# Tuning a Minibinder Against a Bacterial Maturase Domain

Our target was a bacterial group II intron maturase-specific domain-containing protein, or possibly one domain of it: MTGSSLADLAREINPIVRGWIGYYGRFYPSELVKSLKRINHYLMRWAMQKYKRLRRRRMRAWDGLGKAARLYPGLFAHWKLVRP

We began with this 76-residue minibinder: MSEEERRAIERGKRLMLEDPERARELLRRVAETGSKATFKRVMKRLQEFVKEHPSPEHYRILREFLEAYIEKKRRQ

Backbone model:
């Protein structure tokens, strides 16, 4: 398979994001939610670039990401708080 | 921990406190050009700094560092 997968990215960033949720959720909850939503936008853009069938198809990329989050809600640590 | 590593950590802390915009620029460069190992090491230190010095600005710098890394990996 070419390139990094979303699962590979999840393994890299989840420990970082878990720390953020555990530490910053007490003091900056609105900033945390904004940041987690931005991560979802980066993930959507990731899908649009990495998969030929999703290029320039923003709505389909969002739909696919949302389905992945419903099927695998623990894939990314932040999806329990902010699902795409 | 080596003396060189300790000095680098202290320089990073001082930069974050005294010139956060320059810290942002250096962190972006680390995310864009550094190895994965370098990114992980710097991210760990930055997270520890933000725990010791919590502020909205420091949190935003930490977030931007992660976002720059994700963007670099997206391009590759």
């Amino acid at each position: 398979m070419t390139g990094s997968s979303l699962a590979d990215l999840a393994r890299e960033i989840n420990p970082i994001v878990r720390g953020w949720i555990g530490y910053y959720g007490r003091f900056y909850p609105s900033e945390l939610v904004k940041s987690l939503k931005r991560i979802n936008h980066y993930l959507m853009r990731w899908a649009m670039q990495k998969y030929k069938r999703l290029r320039r198809r923003r709505m389909r990329a969002w739909d696919g990401l949302g389905k992945a989050a419903r099927l695998y809600p623990g894939l990314f640590a932040h999806w329990k708080l902010v699902r795409p | 921990m080596s003396e060189e590593e300790r000095r680098a950590i202290e320089r990073g802390k001082r930069l974050m406190l005294e010139d956060p915009e320059r810290a942002r620029e250096l962190l972006r460069r680390v995310a864009e050009t550094g190895s994965k190992a370098t990114f992980k090491r710097v991210m760990k230190r930055l997270q520890e700094f933000v725990k010791e010095h919590p502020s909205p600005e420091h949190y935003r710098i930490l977030r931007e560092f992660l976002e720059a890394y994700i963007e670099k990996k997206r391009r590759q």

The site was mostly helical. Target I13, I16, W20 and Y24 offered a hydrophobic surface, bordered by acidic E12, basic R38 and R45, and aromatic Y42 and W46. The binder met it with its third and fourth helices.

Every complex here was modelled, and every binding outcome was predicted rather than measured. Each trial made one or two swaps in the baseline, meaning the best binder so far.

## 1. M43→L

Let's start on binder helix 3, where M43 rested against target I16. M43→L was predicted to weaken binding, and we kept methionine. The variant could not be placed reliably on the target. Perhaps branched leucine fitted less easily than flexible methionine.

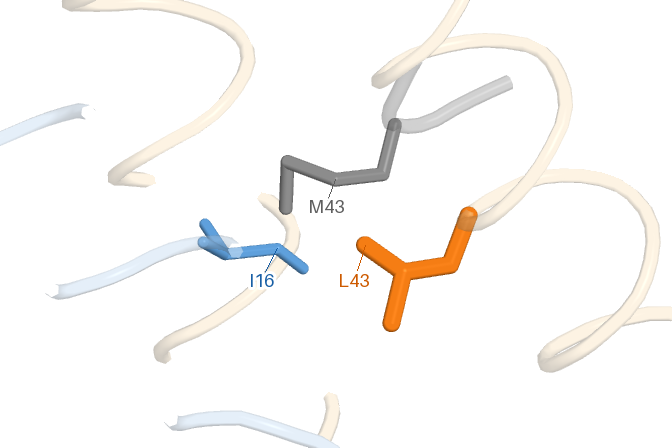
M43→L beside target I16, with the old side chain gray, the new one orange and the target blue. Each close-up shows one of several predicted models, with close polar atoms joined by dashes; the description keeps to bonds found in a majority of the models.

## 2. E67→D and R74→M

On binder helix 4, E67 touched target Y42, while R74 lay against target R45, W46 and Q49. Following these swaps, the binder was expected to bind more tightly, and it became the baseline.

The binder shifted. D67 formed a salt bridge with target R38 and a hydrogen bond to Y42, and M74 settled among target L9, Y42, L43 and W46. Better charge pairing or added hydrophobic contact could have helped, but we could not separate them.

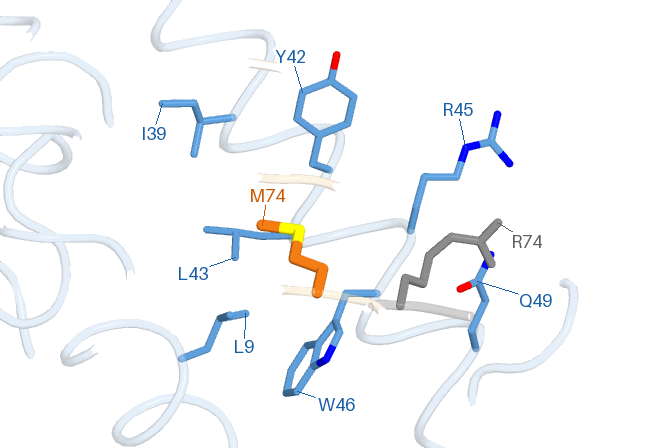
R74→M among target L9, Y42, L43, R45, W46 and Q49.

## 3. K73→Q

Binder K73, on helix 4, formed a salt bridge with target E12. By prediction, K73→Q likely made a looser binder, so lysine stayed. Glutamine touched target I13 instead, probably a poor exchange for the charge pair.

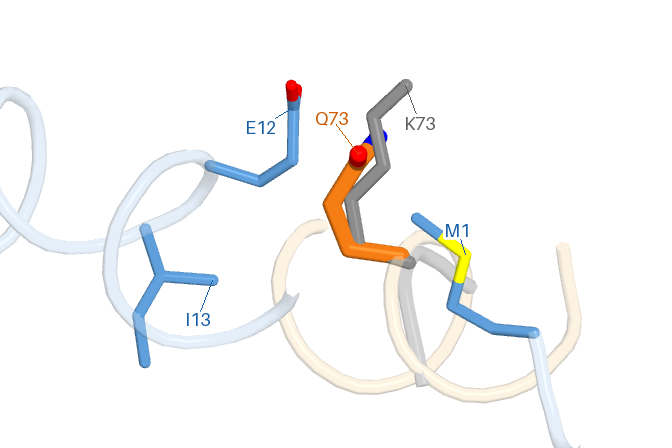
K73→Q near target M1, E12 and I13.

## 4. Y59→L and R63→A

Earlier in binder helix 4, Y59 contacted target W20, Y24 and E31, and R63 touched target W20 and S35, close to R38. When both swaps were made, predicted binding went up, giving a new baseline.

L59 met target Y24, E31 and L32, and A63 kept the contact with target W20. The binder shifted again, bringing its M43 and Q47 to target I16. Removing a positive charge near target R38 may have helped, as may the fit of smaller side chains.

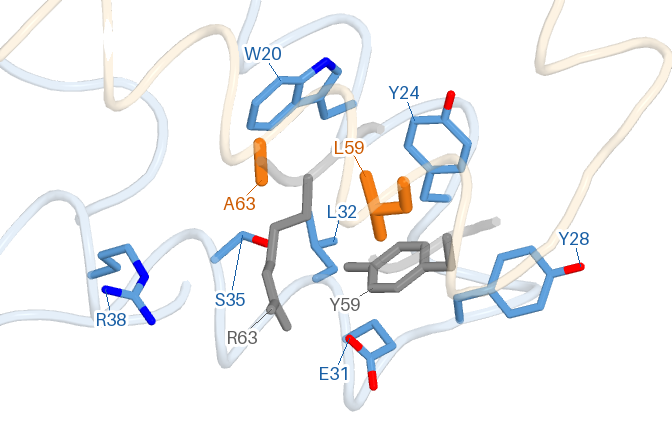
Y59→L and R63→A with target W20, Y24, E31, L32, S35 and R38.

## 5. K36→R

Back on helix 3, binder K36 leaned on target E12. The modelled interaction of the K36→R variant kept about the strength of the baseline, which we retained. Arginine added a salt bridge to target E12, so a new charge pair apparently need not bring a gain.

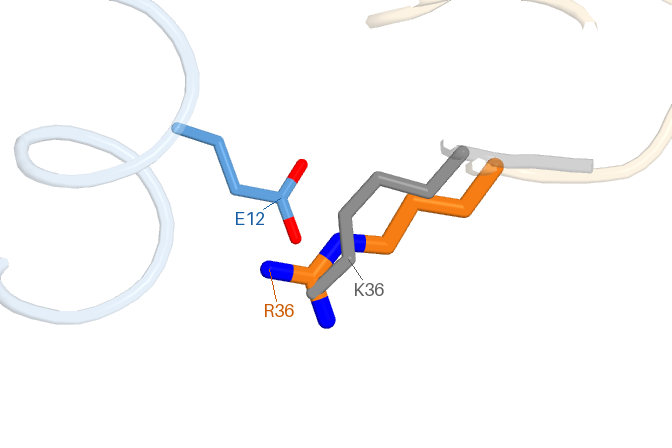
K36→R beside target E12.

## 6. L66→Y

Midway along helix 4, binder L66 sat against target I13 and W20. Per the model, binding after L66→Y moved sharply downward, and the swap was dropped. No dependable arrangement emerged. Tyrosine's long, rigid shape plausibly did not fit where leucine had.

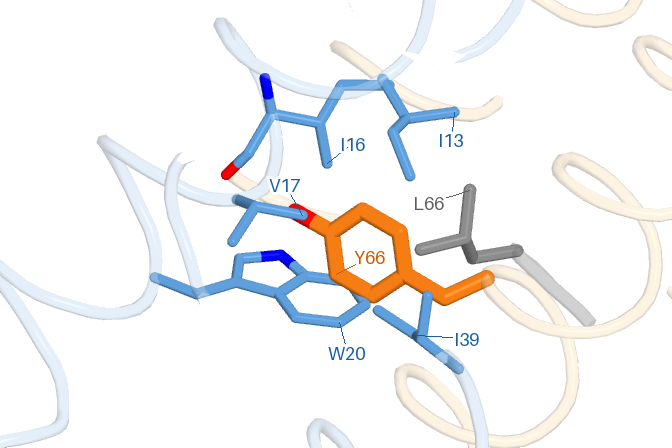
L66→Y laid onto the earlier design's pose, with target I13, I16, W20 and I39.

## 7. K51→E and P54→D

Binder K51, on helix 3, touched target Y23, and P54, in the following loop, only grazed target Y28. Together these swaps were predicted to weaken binding, and neither was kept.

Both new residues added hydrogen bonds to their respective tyrosines. However, binder Q47 lost its hydrogen bond to the target I16 backbone, and binder I70 moved from target Y42 to I13. The losses may have outweighed the gains.

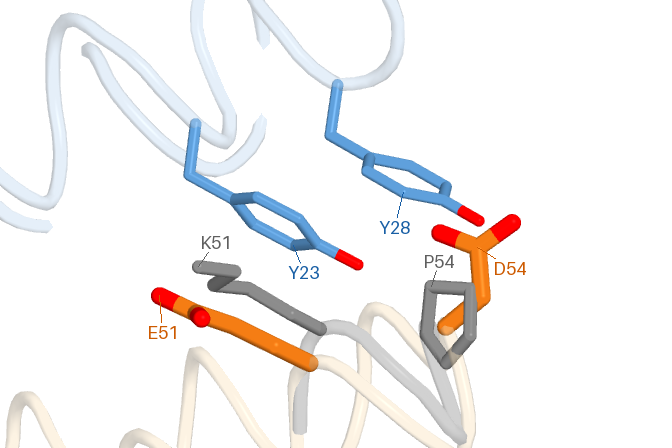
K51→E and P54→D beside target Y23 and Y28.

## 8. M74→R

Binder M74 now lay against target Y42 and W46. Following M74→R, the binder was expected to bind more tightly, so the original arginine rejoined the baseline.

It contacted target R45, W46 and Q49, with a backbone hydrogen bond to Q49. That reach may have compensated for the like charge of target R45. Methionine, then, was not the preferred residue in this setting.

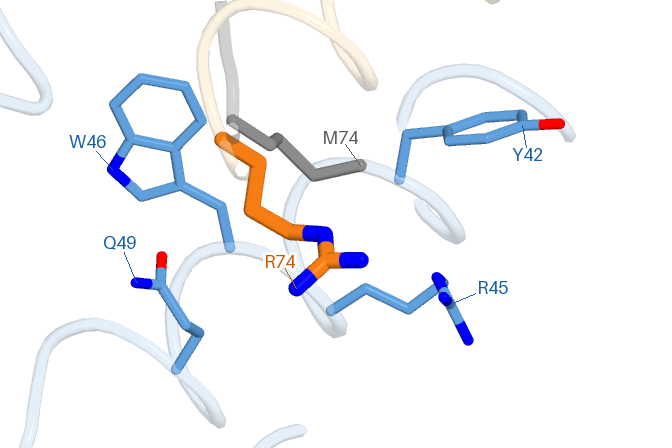
M74→R with target Y42, R45, W46 and Q49.

## 9. V50→F

Binder V50, on helix 3, nestled against target Y24. V50→F likely made a looser binder, according to the prediction, and valine stayed. Phenylalanine only brushed target Y24, although binder Q47 and L62 gained contacts. The larger ring probably could not occupy valine's spot.

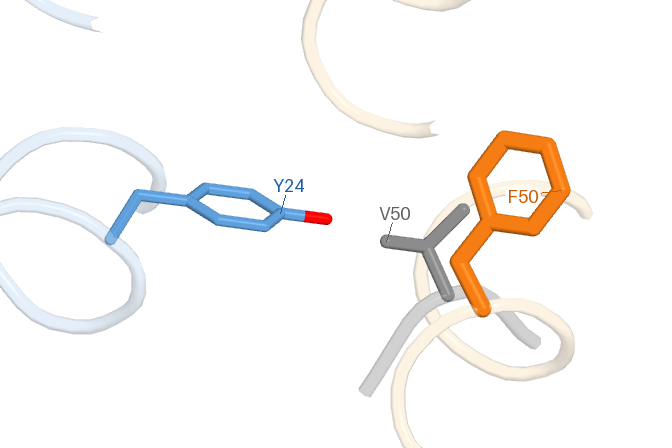
V50→F beside target Y24.

## 10. F39→V and L66→M

Binder F39, on helix 3, covered target I16, while L66 touched target I13 and W20. With both swaps made, computed binding went down steeply, and the baseline stood. The complex was too uncertain to read contacts from. Either change could have disturbed the hydrophobic centre.

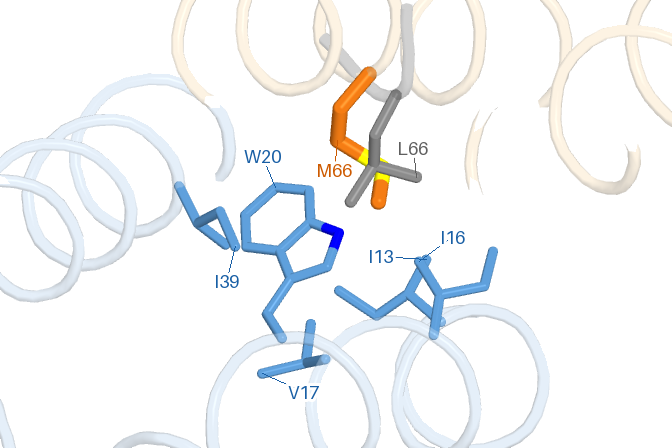
L66→M among target I13, I16, W20 and I39.

## 11. L59→M

Binder L59 contacted target W20, Y24, E31 and L32. The predicted interaction of the L59→M variant roughly matched the baseline's strength, so leucine remained. Methionine kept all those partners except W20, suggesting some tolerance for similar hydrophobic side chains.

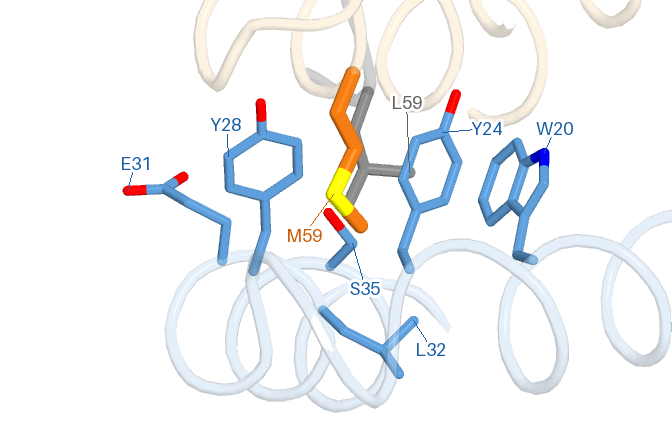
L59→M with target W20, Y24, E31 and L32.

## 12. D67→E

Binder D67 formed a salt bridge with target R38 and touched Y42. Per the model, binding after D67→E moved upward, and we carried it forward.

Glutamate preserved both interactions and also lay along target R38. Binder L66 gained target I39, and binder I70 regained target Y42, though a few other contacts disappeared. One extra methylene may have let the helix sit more comfortably.

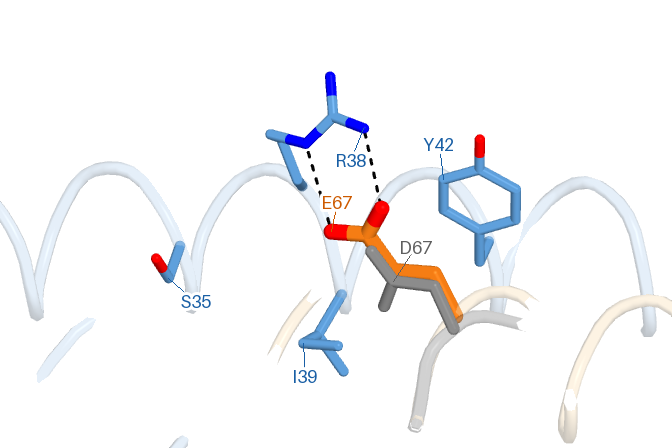
D67→E near target S35, R38, I39 and Y42.

## 13. L66→H

Binder L66 now touched target I13, W20 and I39. L66→H was predicted to weaken binding greatly, and we discarded it. There was no trustworthy placement to inspect, but a flat, polar ring probably suited these hydrophobic neighbours poorly.

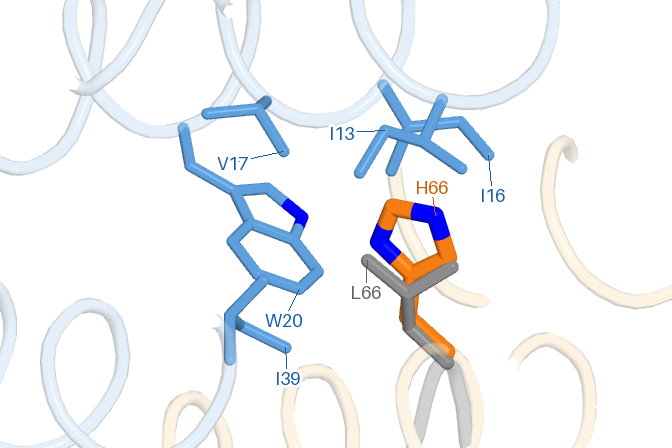
L66→H laid onto the earlier design's pose, with target I13, W20 and I39.

## 14. L66→I

What about leucine's isomer, facing the same three target residues? Following L66→I, the binder was expected to bind far less tightly, so leucine stayed.

Isoleucine touched target I13, I16 and W20 but missed I39, and binder K73 lost its salt bridge to target E12. These changes hardly explained so large a drop. Branching next to the backbone may have compromised both the fit and the helix.

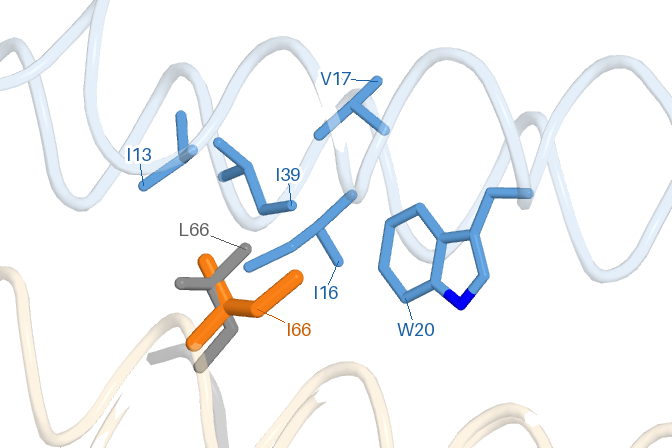
L66→I among target I13, I16, W20 and I39.

## 15. Q47→W and A63→R

Binder Q47, on helix 3, touched target I16 and W20, and binder A63 also met W20. With these swaps, predicted binding went far down, and neither survived.

W47 spread across target G19, W20, Y23 and Y24, while R63 returned a positive charge near target R38. Binder L66, E67 and I70 all lost contacts. Bulk, repulsion or both may have unseated helix 4.

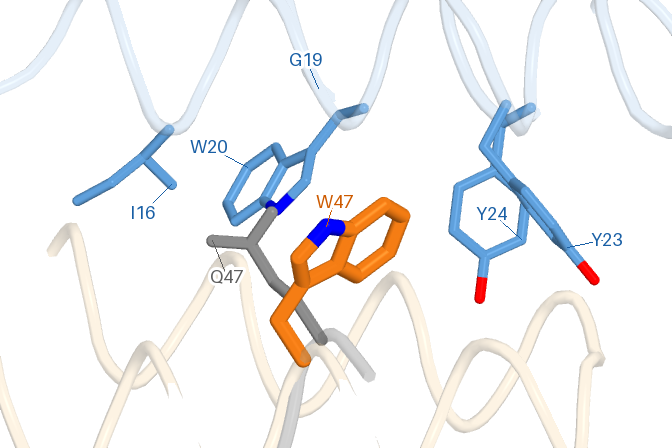
Q47→W with target I16, G19, W20, Y23 and Y24.

## 16. F39→V and L59→K

Binder F39 rested on target I16, and L59 on target W20, Y24, E31 and L32. This variant's modelled interaction lost much strength against the baseline, which we kept. Its placement was uncertain. Shrinking one hydrophobic residue or replacing the other with a charge could each have been responsible.

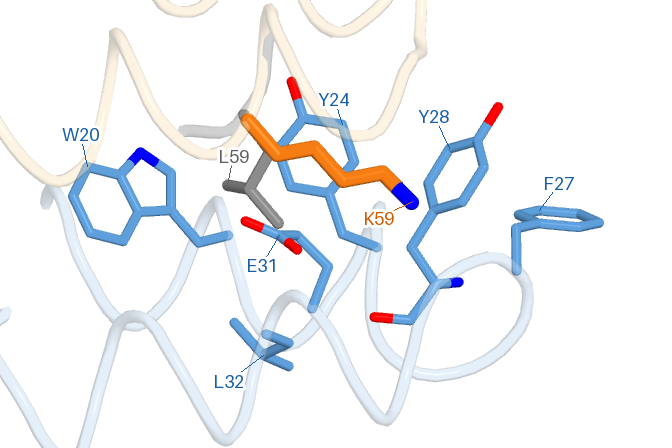
L59→K laid onto the earlier design's pose, with target W20, Y24, E31 and L32.

## 17. L66→F and Q76→T

Binder L66 sat among target I13, W20 and I39, while the terminal Q76 scarcely reached target M1. Per the model, binding after these swaps moved far downward, and the baseline held. No reliable complex emerged. Earlier trials made the ring at position 66 the likelier cause, though it was not tested alone.

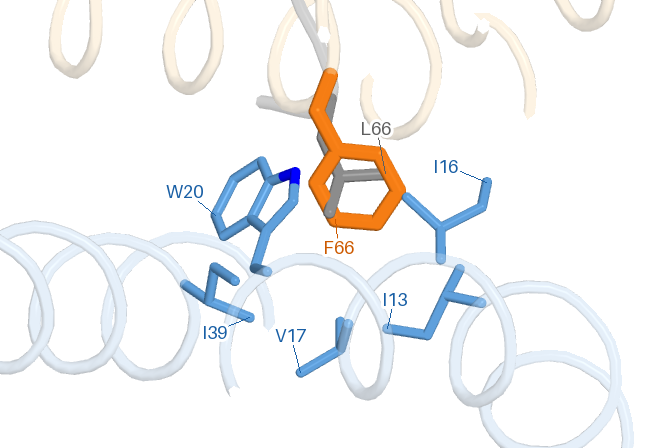
L66→F among target I13, I16, W20 and I39.

## What this target wanted

The best design came from trial 12: MSEEERRAIERGKRLMLEDPERARELLRRVAETGSKATFKRVMKRLQEFVKEHPSPEHLRILAEFLEAYIEKKRRQ

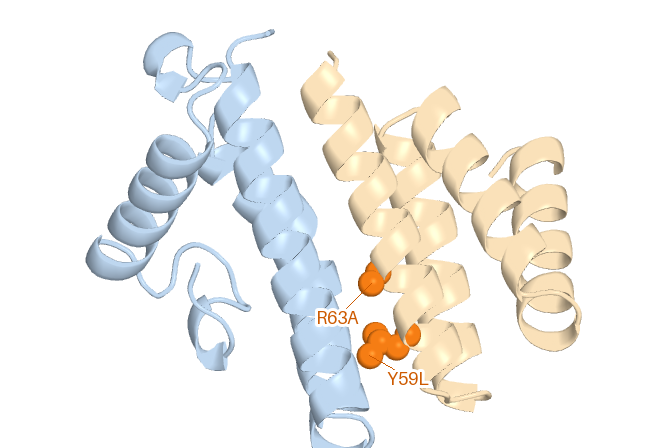
The whole final complex, with the target pale blue, the binder pale orange and side chains that differ from the start as orange spheres.

Its predicted binding was far better than the starting design's, and its interface was modelled with confidence. Yet only Y59→L and R63→A remained. Both swaps from trial 2 were later undone with predicted gains, suggesting that a residue's value depended on its surroundings.

The predictions favored a closely fitted hydrophobic centre. That meant leucine at binder position 66 against target I13, W20 and I39, leucine or methionine at 59 paired with small alanine at 63, and binder F39, M43, Q47 and V50 along target I16, W20 and Y24. Around the edge, they favored long charged side chains: binder E67 for target R38, K73 for target E12, and R74 against target W46 and Q49.

They argued against reshaping binder L66, putting leucine at 43, enlarging V50 or neutralizing K73. Valine at 39, tryptophan at 47, acids at 51 and 54, and positive charges at 59 or 63 also looked risky, although those swaps were tested only in pairs.